# Fitting a helical minibinder to a Roadblock/LAMTOR2 domain

A lone aspartate projects from a loop in this binding site, the only acidic residue among basic side chains and a nonpolar stretch of helix. The site belongs to a Roadblock/LAMTOR2 domain-containing protein from Thermocladium, and the target sequence may cover just one domain of it.

Target: MAVSAKLDAVLDGLLRDLGGDGIGAILVRRDGLPVAQRFPPNIDTKTVAALSMLAAGALRRLGTDSKLGDLEYALIHYTGYMAYLDYVTPDIALVTVVNRNANLGLLLLLADQYINQIKQAMSIQ

Starting binder, a 77-residue miniprotein: MTREEQEEALEESKEFLEDLQEVIDALGPEAPQDQEYFDILSIYFKVMIKAFEAGDVILAELAADQFSLLADAYDAQ

This is the structural model for those sequences.
């Protein structure tokens, strides 16, 4: 199975395991280029990719300039949704979007488990 | 920054977006694999223009950093 098909299957599994609360997920390079994605057609996936990585850059600058350290992950609460950004590697992030009332503990657990599957699909140690 | 300096920076940013659009158009059917790179570059550039128009220097710098990161990655491939 090609790497792209494996990555698609991983994102499908993540959203399935989030049940009705999973809105979409994207695997995105630090520079904003999408690697794999699963979003409904009403979501502008390229904007999510680009702007989530721009926002991550601001969070990294906050950590550096305020001497708080490196960015590890971010949970962002919007009025309608939550977005969870977690790094697969320093240069690749998984961004998961869920309903705002989704179970946060489940989201964090599943994101961690699926990040390990992403690493396996990409042959990352 | 003076008002005059802000207006020059805005005009330079608009000129850059126009140049980027010309590059994207020239890459049409002959280089479709590059289209996604330029689509994302265009998003960052549009953020830069909006930030300059609003006087938001920090947002402009963040967008410029992302643009440079992606442009460097494109040149290195």
């Amino acid at each position: 199975m090609a790497v792209s098909a494996k990555l698609d299957a991983v994102l499908d599994g993540l959203l399935r395991d989030l049940g009705g609360d999973g809105i979409g997920a994207i695997l995105v390079r630090r520079d904003g280029l999408p690697v794999a994605q699963r979003f409904p057609p009403n979501i502008d996936t390229k904007t999510v990719a680009a702007l989530s990585m721009l926002a991550a850059g601001a969070l990294r600058r906050l950590g550096t300039d305020s001497k708080l350290g490196d960015l590890e992950y971010a949970l962002i609460h919007y009025t309608g949704y939550m977005a969870y950004l977690d790094y697969v590697t320093p240069d690749i992030a998984l961004v998961t979007v869920v309903n705002r009332n989704a179970n946060l503990g489940l989201l964090l657990l599943l994101a961690d488990q699926y990040i390990n599957q992403i690493k396996q699909a990409m042959s990352i140690q | 920054m003076t008002r005059e300096e802000q207006e020059e920076a805005l005009e330079e940013s608009k000129e850059f977006l126009e140049d980027l659009q010309e590059v994207i158009d020239a890459l049409g059917p002959e280089a479709p694999q590059d289209q996604e790179y330029f689509d994302i570059l265009s998003i960052y550039f549009k953020v830069m223009i909006k930030a300059f128009e609003a006087g938001d220097v920090i947002l402009a710098e963040l967008a410029a950093d992302q643009f440079s990161l992606l442009a460097d990655a494109y040149d290195a491939q």

Every structure and every verdict on binding here comes from computation, not measurement.

The binder lays its second and third helices against the target's loop from Arg30 to Pro34 and a helical surface running from Lys46 to Arg61. All changes are to the binder. Each variant is made from, and compared with, the parent, meaning the best design so far.

## Along the aspartate loop

What happens when Y37F and L70A trim a side chain on each of those helices? Predicted affinity is lower. In the parent, Tyr37 hydrogen-bonds to the target's Arg29 and rests on its Leu33. Phenylalanine keeps the Leu33 contact but has no hydroxyl for the bond. Leu70 lies against the target's Asp31, which the short alanine hardly reaches. Either loss could account for the decline.

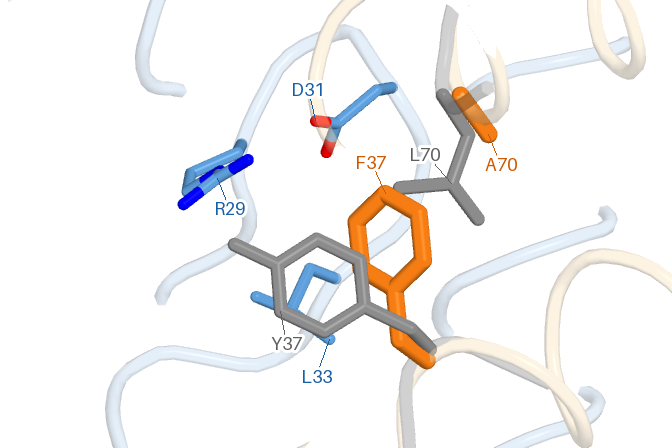
Y37F and L70A near the target's Arg29, Asp31 and Leu33, with old side chains in gray, new ones in orange and target residues in blue. In every panel, a dashed line is a polar contact in that particular model; a bond that most other predictions lack is treated as absent in the text.

How does the binder fare with I40W, I43V, L62M and L70P together? It comes out far behind in the prediction, with no reliable placement on the target. The parent's Ile40 fits against the target's Gly32, Pro34 and Lys46, Ile43 against Lys46 and Ala50, and Leu62 against Ala58. Tryptophan may be too bulky for position 40, and proline at 70 probably disrupts the third helix, but the four effects cannot be separated.

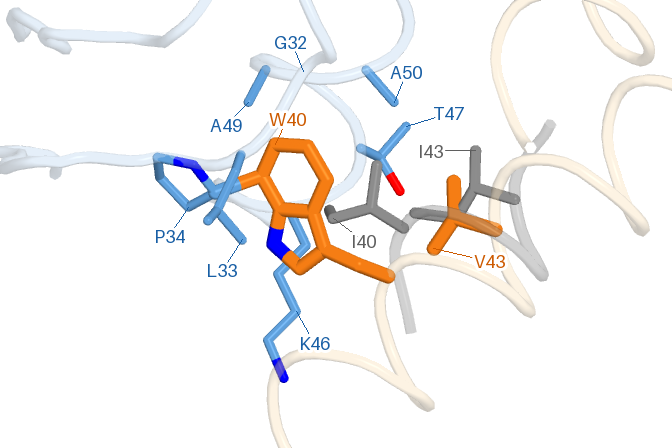
I40W and I43V beside the target's Gly32 to Pro34, Lys46, Thr47, Ala49 and Ala50.

And Y44Q alone, which replaces an aromatic ring with a flexible amide? Computed binding goes up, and this variant becomes the parent. Tyr44 had hydrogen-bonded to the backbone of the target's Asp31 and Ala50 while leaning on Ala50 and Leu54. Glutamine retains only the bond to Asp31, and the binder's Leu70 now also touches the target's Leu33. These contacts do not readily explain the gain, though they suggest the Asp31 bond can be made without a ring.

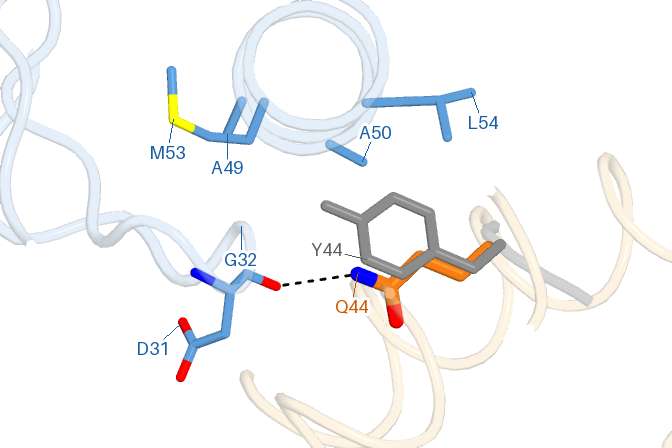
Y44Q among the target's Asp31, Gly32, Ala49, Ala50, Met53 and Leu54.

## Between the loop and the target's lysine

Do the branched, nonpolar side chains of E36V and A63I suit the site? By the model, this variant is much less likely to bind, and its position is uncertain. The parent's Glu36, in the second helix, lies across the target's Leu33 and Pro34, while Ala63, in the third, only grazes its Leu54. Valine and isoleucine both branch close to the backbone, which can be awkward in a helix and might crowd their neighbors.

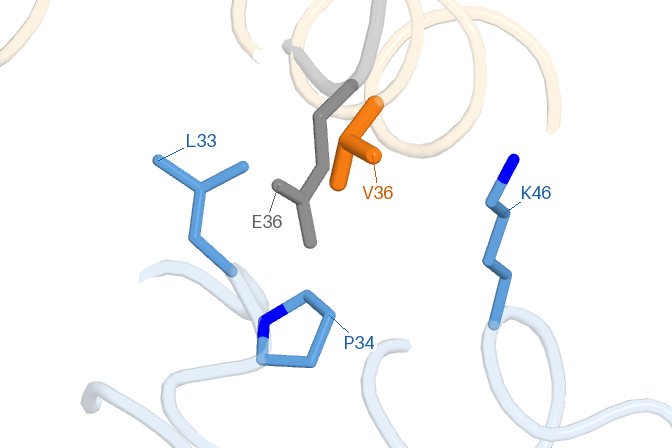
E36V near the target's Leu33, Pro34 and Lys46.

What about I43L paired with A73K? Predicted affinity is far lower, and no dependable complex emerges. Leucine has the same atoms as Ile43 but branches differently, so it may fit less well against the target's Lys46 and Ala50. Ala73 sits just within reach of the target's Arg29 and Asp31, where a lysine would meet both a like and an opposite charge. Either change could be responsible.

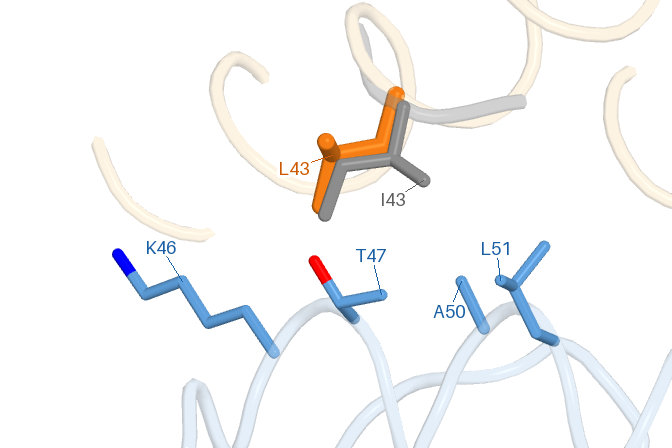
I43L facing the target's Lys46, Thr47, Ala50 and Leu51.

Where does a reshuffling of charges through E36K, D39E, I58E and A73R lead? It is expected to hurt badly, and the model cannot settle on a bound arrangement. The parent's Asp39 forms a salt bridge with the target's Lys46, and glutamate would alter its reach. Lys36 and Arg73 bring positive charge toward an already basic surface, so repulsion is plausible. Ile58 only brushes the target's Arg61, and the effect of an acid there is hidden among the rest.

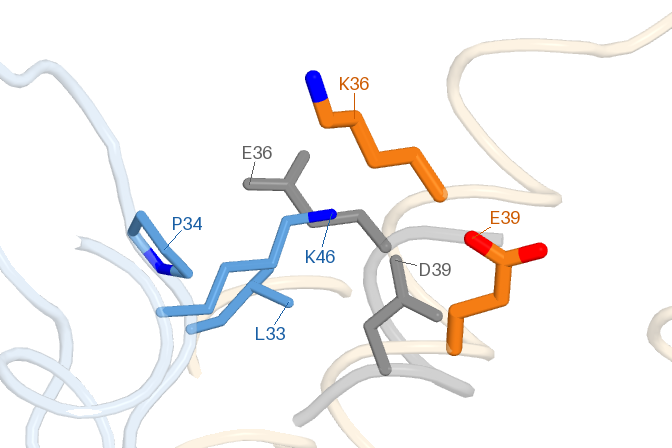
E36K and D39E near the target's Leu33, Pro34 and Lys46, with the variant laid onto the parent's pose.

## Across both binding helices

Can the interface accommodate D39N, Q44H, Q66M and L69V? Computed binding goes down sharply, leaving no trustworthy model of the complex. Asparagine lacks the charge that Asp39 offers the target's Lys46. The parent's Gln44 and Gln66 hydrogen-bond to the target's backbone at Asp31 and Arg30, respectively, and Leu69 covers those same two residues. Histidine changes the bonding geometry, methionine cannot make such a bond, and valine is shorter, so several attachments are probably disturbed at once.

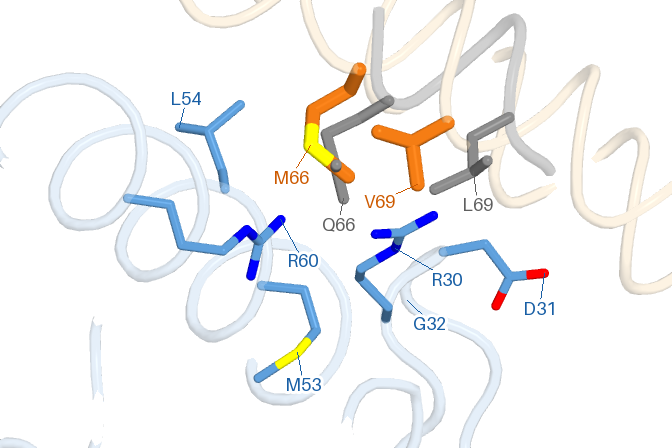
Q66M and L69V with the target's Arg30, Asp31, Gly32, Met53, Leu54 and Arg60.

What follows from I40N, Q44Y, F45Y and D75E? The variant comes out behind in the prediction. Ile40 spans the target's Gly32, Leu33, Pro34 and Lys46, whereas the polar asparagine touches only Leu33, and the binder's Glu36 slips off Pro34. The restored Tyr44 regains its hold on the target's Ala50, while positions 45 and 75 make no lasting contact. Lost packing at 40 is a likely contributor, although tyrosine may share the blame, given the earlier result at 44.

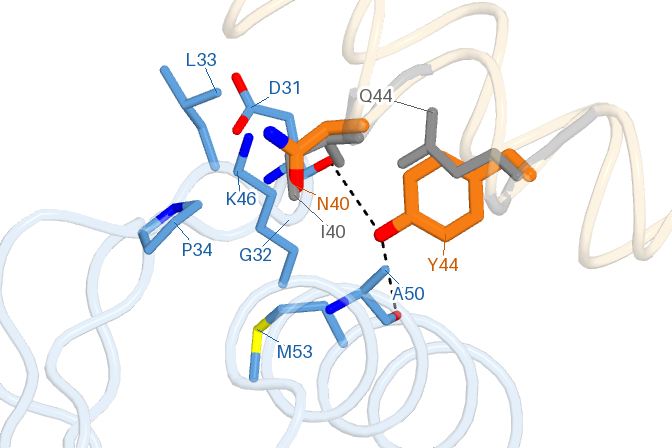
I40N and Q44Y beside the target's Asp31 to Pro34, Lys46, Ala50 and Met53.

How do I40M and L70T compare with the parent? Predicted affinity is much lower. Met40 reaches the target's Ala50 and keeps Gly32 and Leu33, but gives up Pro34 and Lys46. The binder's Glu36 again loses Pro34. Thr70 hydrogen-bonds to the backbone of the target's Asp31, in place of leucine's packing on Asp31 and Leu33. A new hydrogen bond, it seems, need not make up for a poorer fit along the loop.

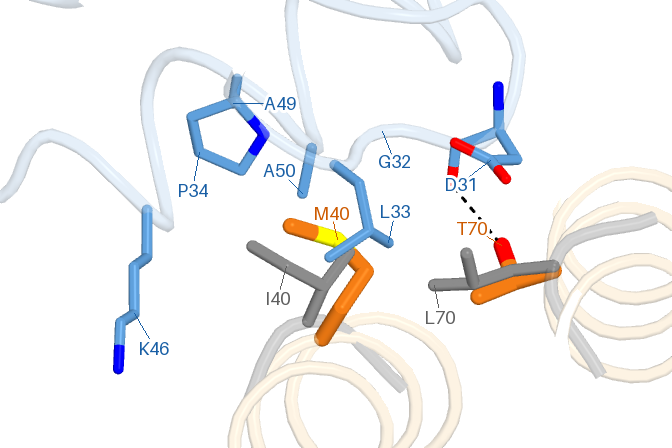
I40M and L70T near the target's Asp31 to Pro34, Lys46, Ala49 and Ala50.

## Around the contact face

Do A9I and Q21K in the first helix, with D34E and K46S in the second, make a difference? Computed binding stays about level, and the parent is kept. None of these binder positions holds a steady contact with the target, before or after, which fits the unchanged result.

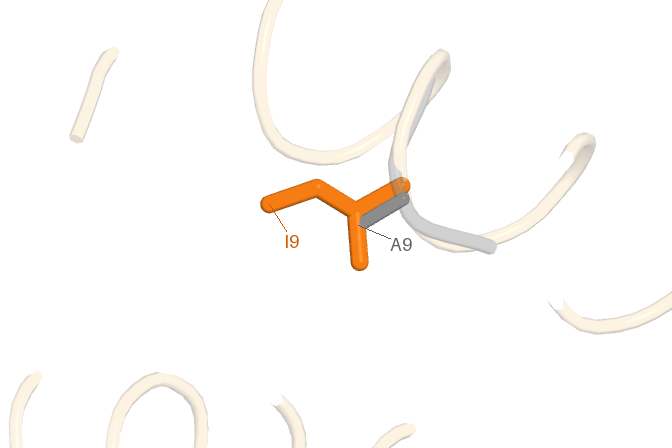
A9I, with no target residue close enough to be drawn.

What of D56N, in the loop before the third helix, and A60F, within that helix? The pair comes out ahead in the prediction, and both changes pass into the new parent. Neither position touches the target consistently in either form, so contacts offer no explanation. Removing a charge or adding a ring might steady the binder's own fold, but that is conjecture.

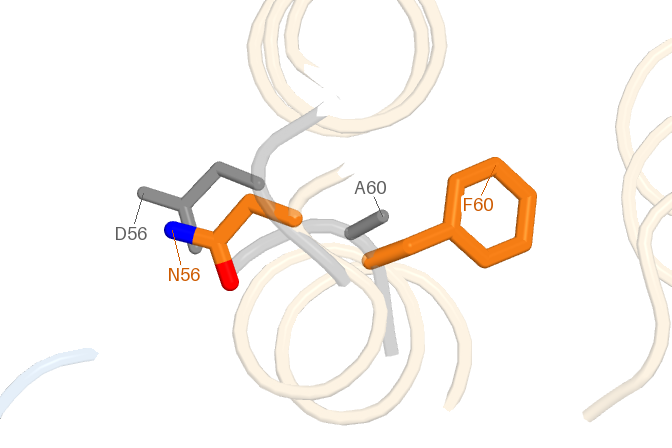
D56N and A60F, with no target residue near enough to appear.

What is the effect of combining E36D, Q44Y, K46S and D75L? By the model, this variant is more likely to bind, and it becomes the parent with all four changes. Asp36 trades glutamate's packing on the target's Leu33 and Pro34 for a salt bridge to its Lys46, joining the binder's Asp39 there. Tyr44 lies against the target's Asp31 and Ala50 and hydrogen-bonds to the backbone of each, and Ile40 gains Ala50. The binder's Ser46 and Leu75 make no regular contact.

The new salt bridge is an attractive explanation, but no variant isolates it. Tyrosine lost to glutamine in the direct comparison, so its worth may depend on its surroundings, or the other changes may outweigh its cost.

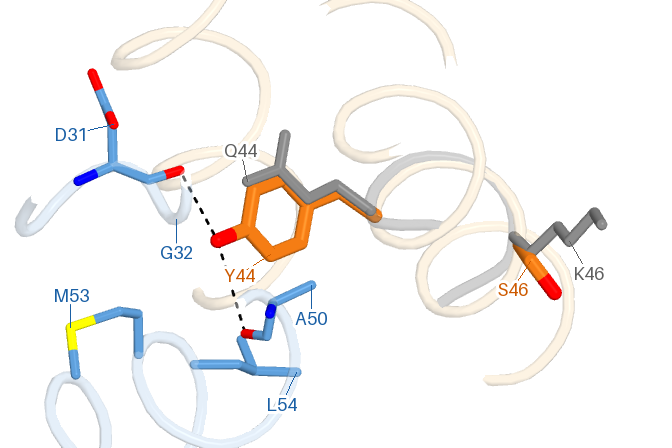
Q44Y and K46S, with the target's Asp31, Gly32, Ala50, Met53 and Leu54.

## In and near the loops

Would Y44K and L70H suit the target's aspartate loop? They are expected to hurt severely, and the binder finds no convincing position. Lysine might seem a natural partner for the target's Asp31, but the parent's Tyr44 bonds to that residue's backbone, an interaction that does not call for opposite charge. Histidine also puts a polar ring where Leu70 meets the target's Asp31 and Leu33. Either mismatch could explain the result.

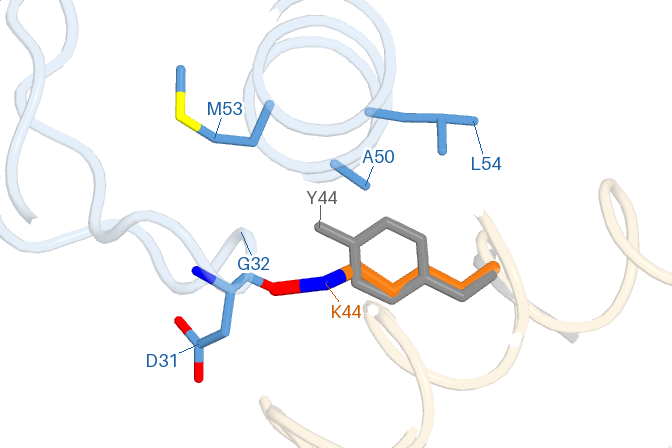
Y44K among the target's Asp31, Gly32, Ala50, Met53 and Leu54.

Does A31G, in the loop after the binder's first helix, matter? Predicted affinity is essentially unchanged, so the parent stands. Neither alanine nor glycine engages the target steadily, and the loop appears to tolerate the extra flexibility.

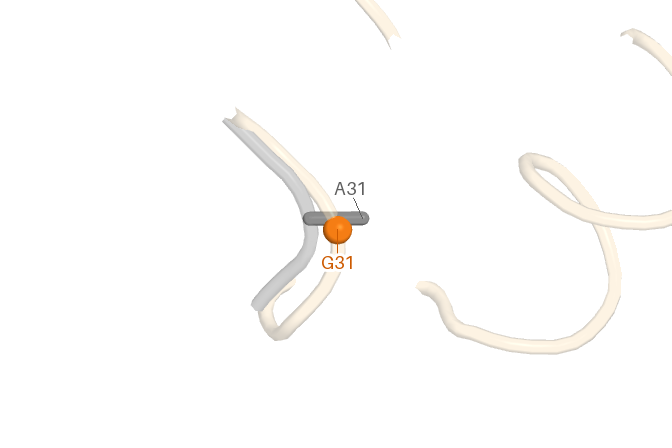
A31G, with no target residue within drawing range.

How do I40L and L70Y perform together? The variant falls far behind in the prediction and cannot be placed with confidence. The parent's Ile40 nestles among the target's Gly32, Pro34, Lys46 and Ala50, and leucine would present a different shape there. Tyrosine needs more room than Leu70 takes beside the target's Asp31 and Leu33. At least one of these positions seems to need a particular shape as well as nonpolar surface.

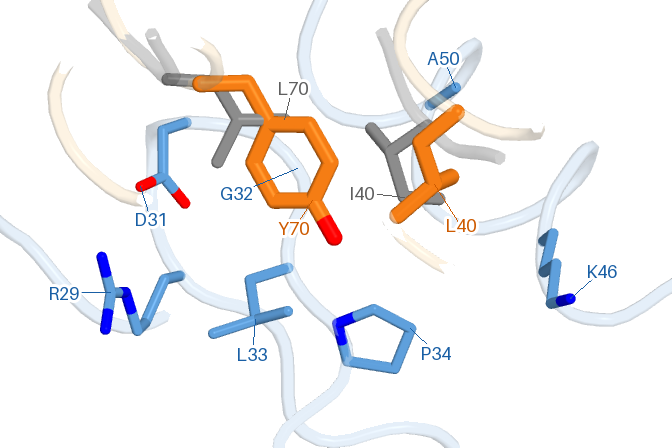
I40L and L70Y near the target's Arg29, Asp31 to Pro34, Lys46 and Ala50.

## Along the target's helical surface

What comes of Q35E with Q66M? Computed binding goes down steeply. Gln35 only skims the target's Lys46, and glutamate forms no lasting contact despite its complementary charge. Met66 keeps glutamine's contact with the target's Leu54 and adds Asp31 and Met53, but loses the hydrogen bond to the Arg30 backbone. Leaving that backbone without its partner probably costs more than the added packing returns, although Q35E may contribute.

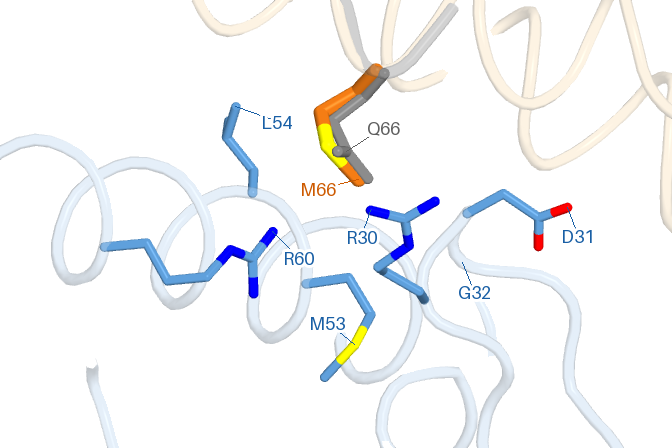
Q66M with the target's Arg30, Asp31, Gly32, Met53, Leu54 and Arg60.

And how does the model judge I43T with E61R? Predicted affinity is lower. The smaller, more polar Thr43 keeps the target's Ala50 but loses its Lys46. The binder's Glu61 had formed a salt bridge with the target's Arg61, and the change sets two positive charges side by side. Elsewhere, Asp36 gains packing on the target's Lys46, while Leu70 loses Leu33. Repulsion and thinner packing are both plausible causes.

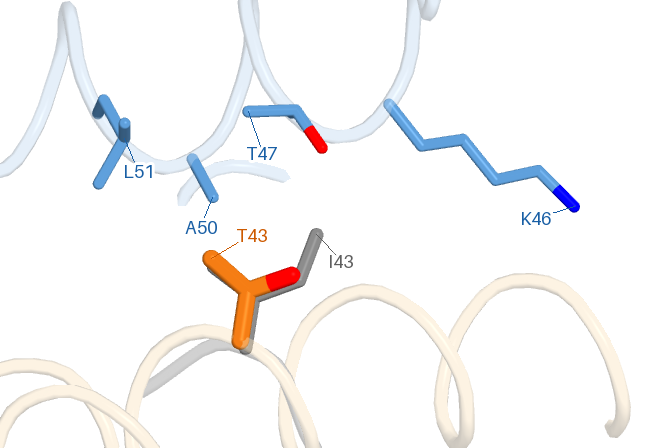
I43T facing the target's Lys46, Thr47, Ala50 and Leu51.

## What the target asks of a binder

The best design is the parent carrying E36D, K46S, D56N, A60F and D75L relative to the start, with position 44 back at tyrosine. It comes out far ahead of the starting binder in the prediction, and its interface is modelled with confidence.

Best design: MTREEQEEALEESKEFLEDLQEVIDALGPEAPQDQDYFDILSIYFSVMIKAFEAGNVILFELAADQFSLLADAYLAQ

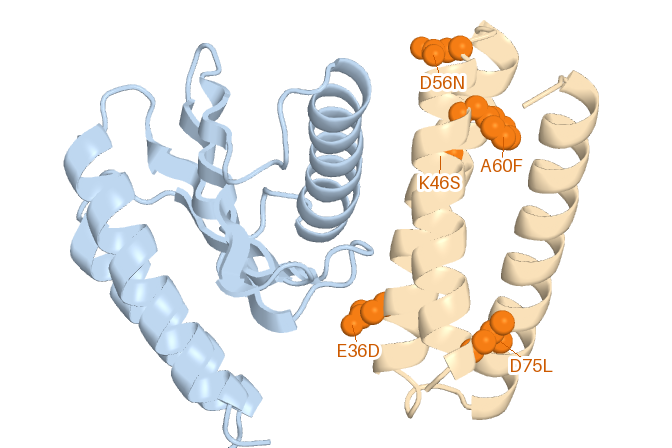
The whole final complex, with the target in pale blue, the binder in pale orange and side chains that differ from the start as orange spheres.

The predictions favor acids opposite the target's basic residues: Asp36 and Asp39 at its Lys46, and Glu61 at its Arg61. Along the target's loop and adjoining strand, they favor neutral hydrogen-bonding side chains, with Tyr37 reaching Arg29, Gln66 the Arg30 backbone, and tyrosine or glutamine at 44 the Asp31 backbone.

They also favor closely fitted aliphatic residues. The binder's Ile40 and Ile43 cover the surface from the target's loop to its Ala50, Leu69 and Leu70 rest on the loop, and Val47 and Leu62 meet the target's Leu54 and Ala58. Every variant that replaced Ile40, Ile43 or Leu70 came out behind, though always with other changes present.

With that same caveat, the predictions argue against reshaping these residues, adding positive charge to the contact face, or exchanging the hydrogen bond at 66 for nonpolar bulk. Positions away from the target appear more forgiving, and can even raise predicted affinity.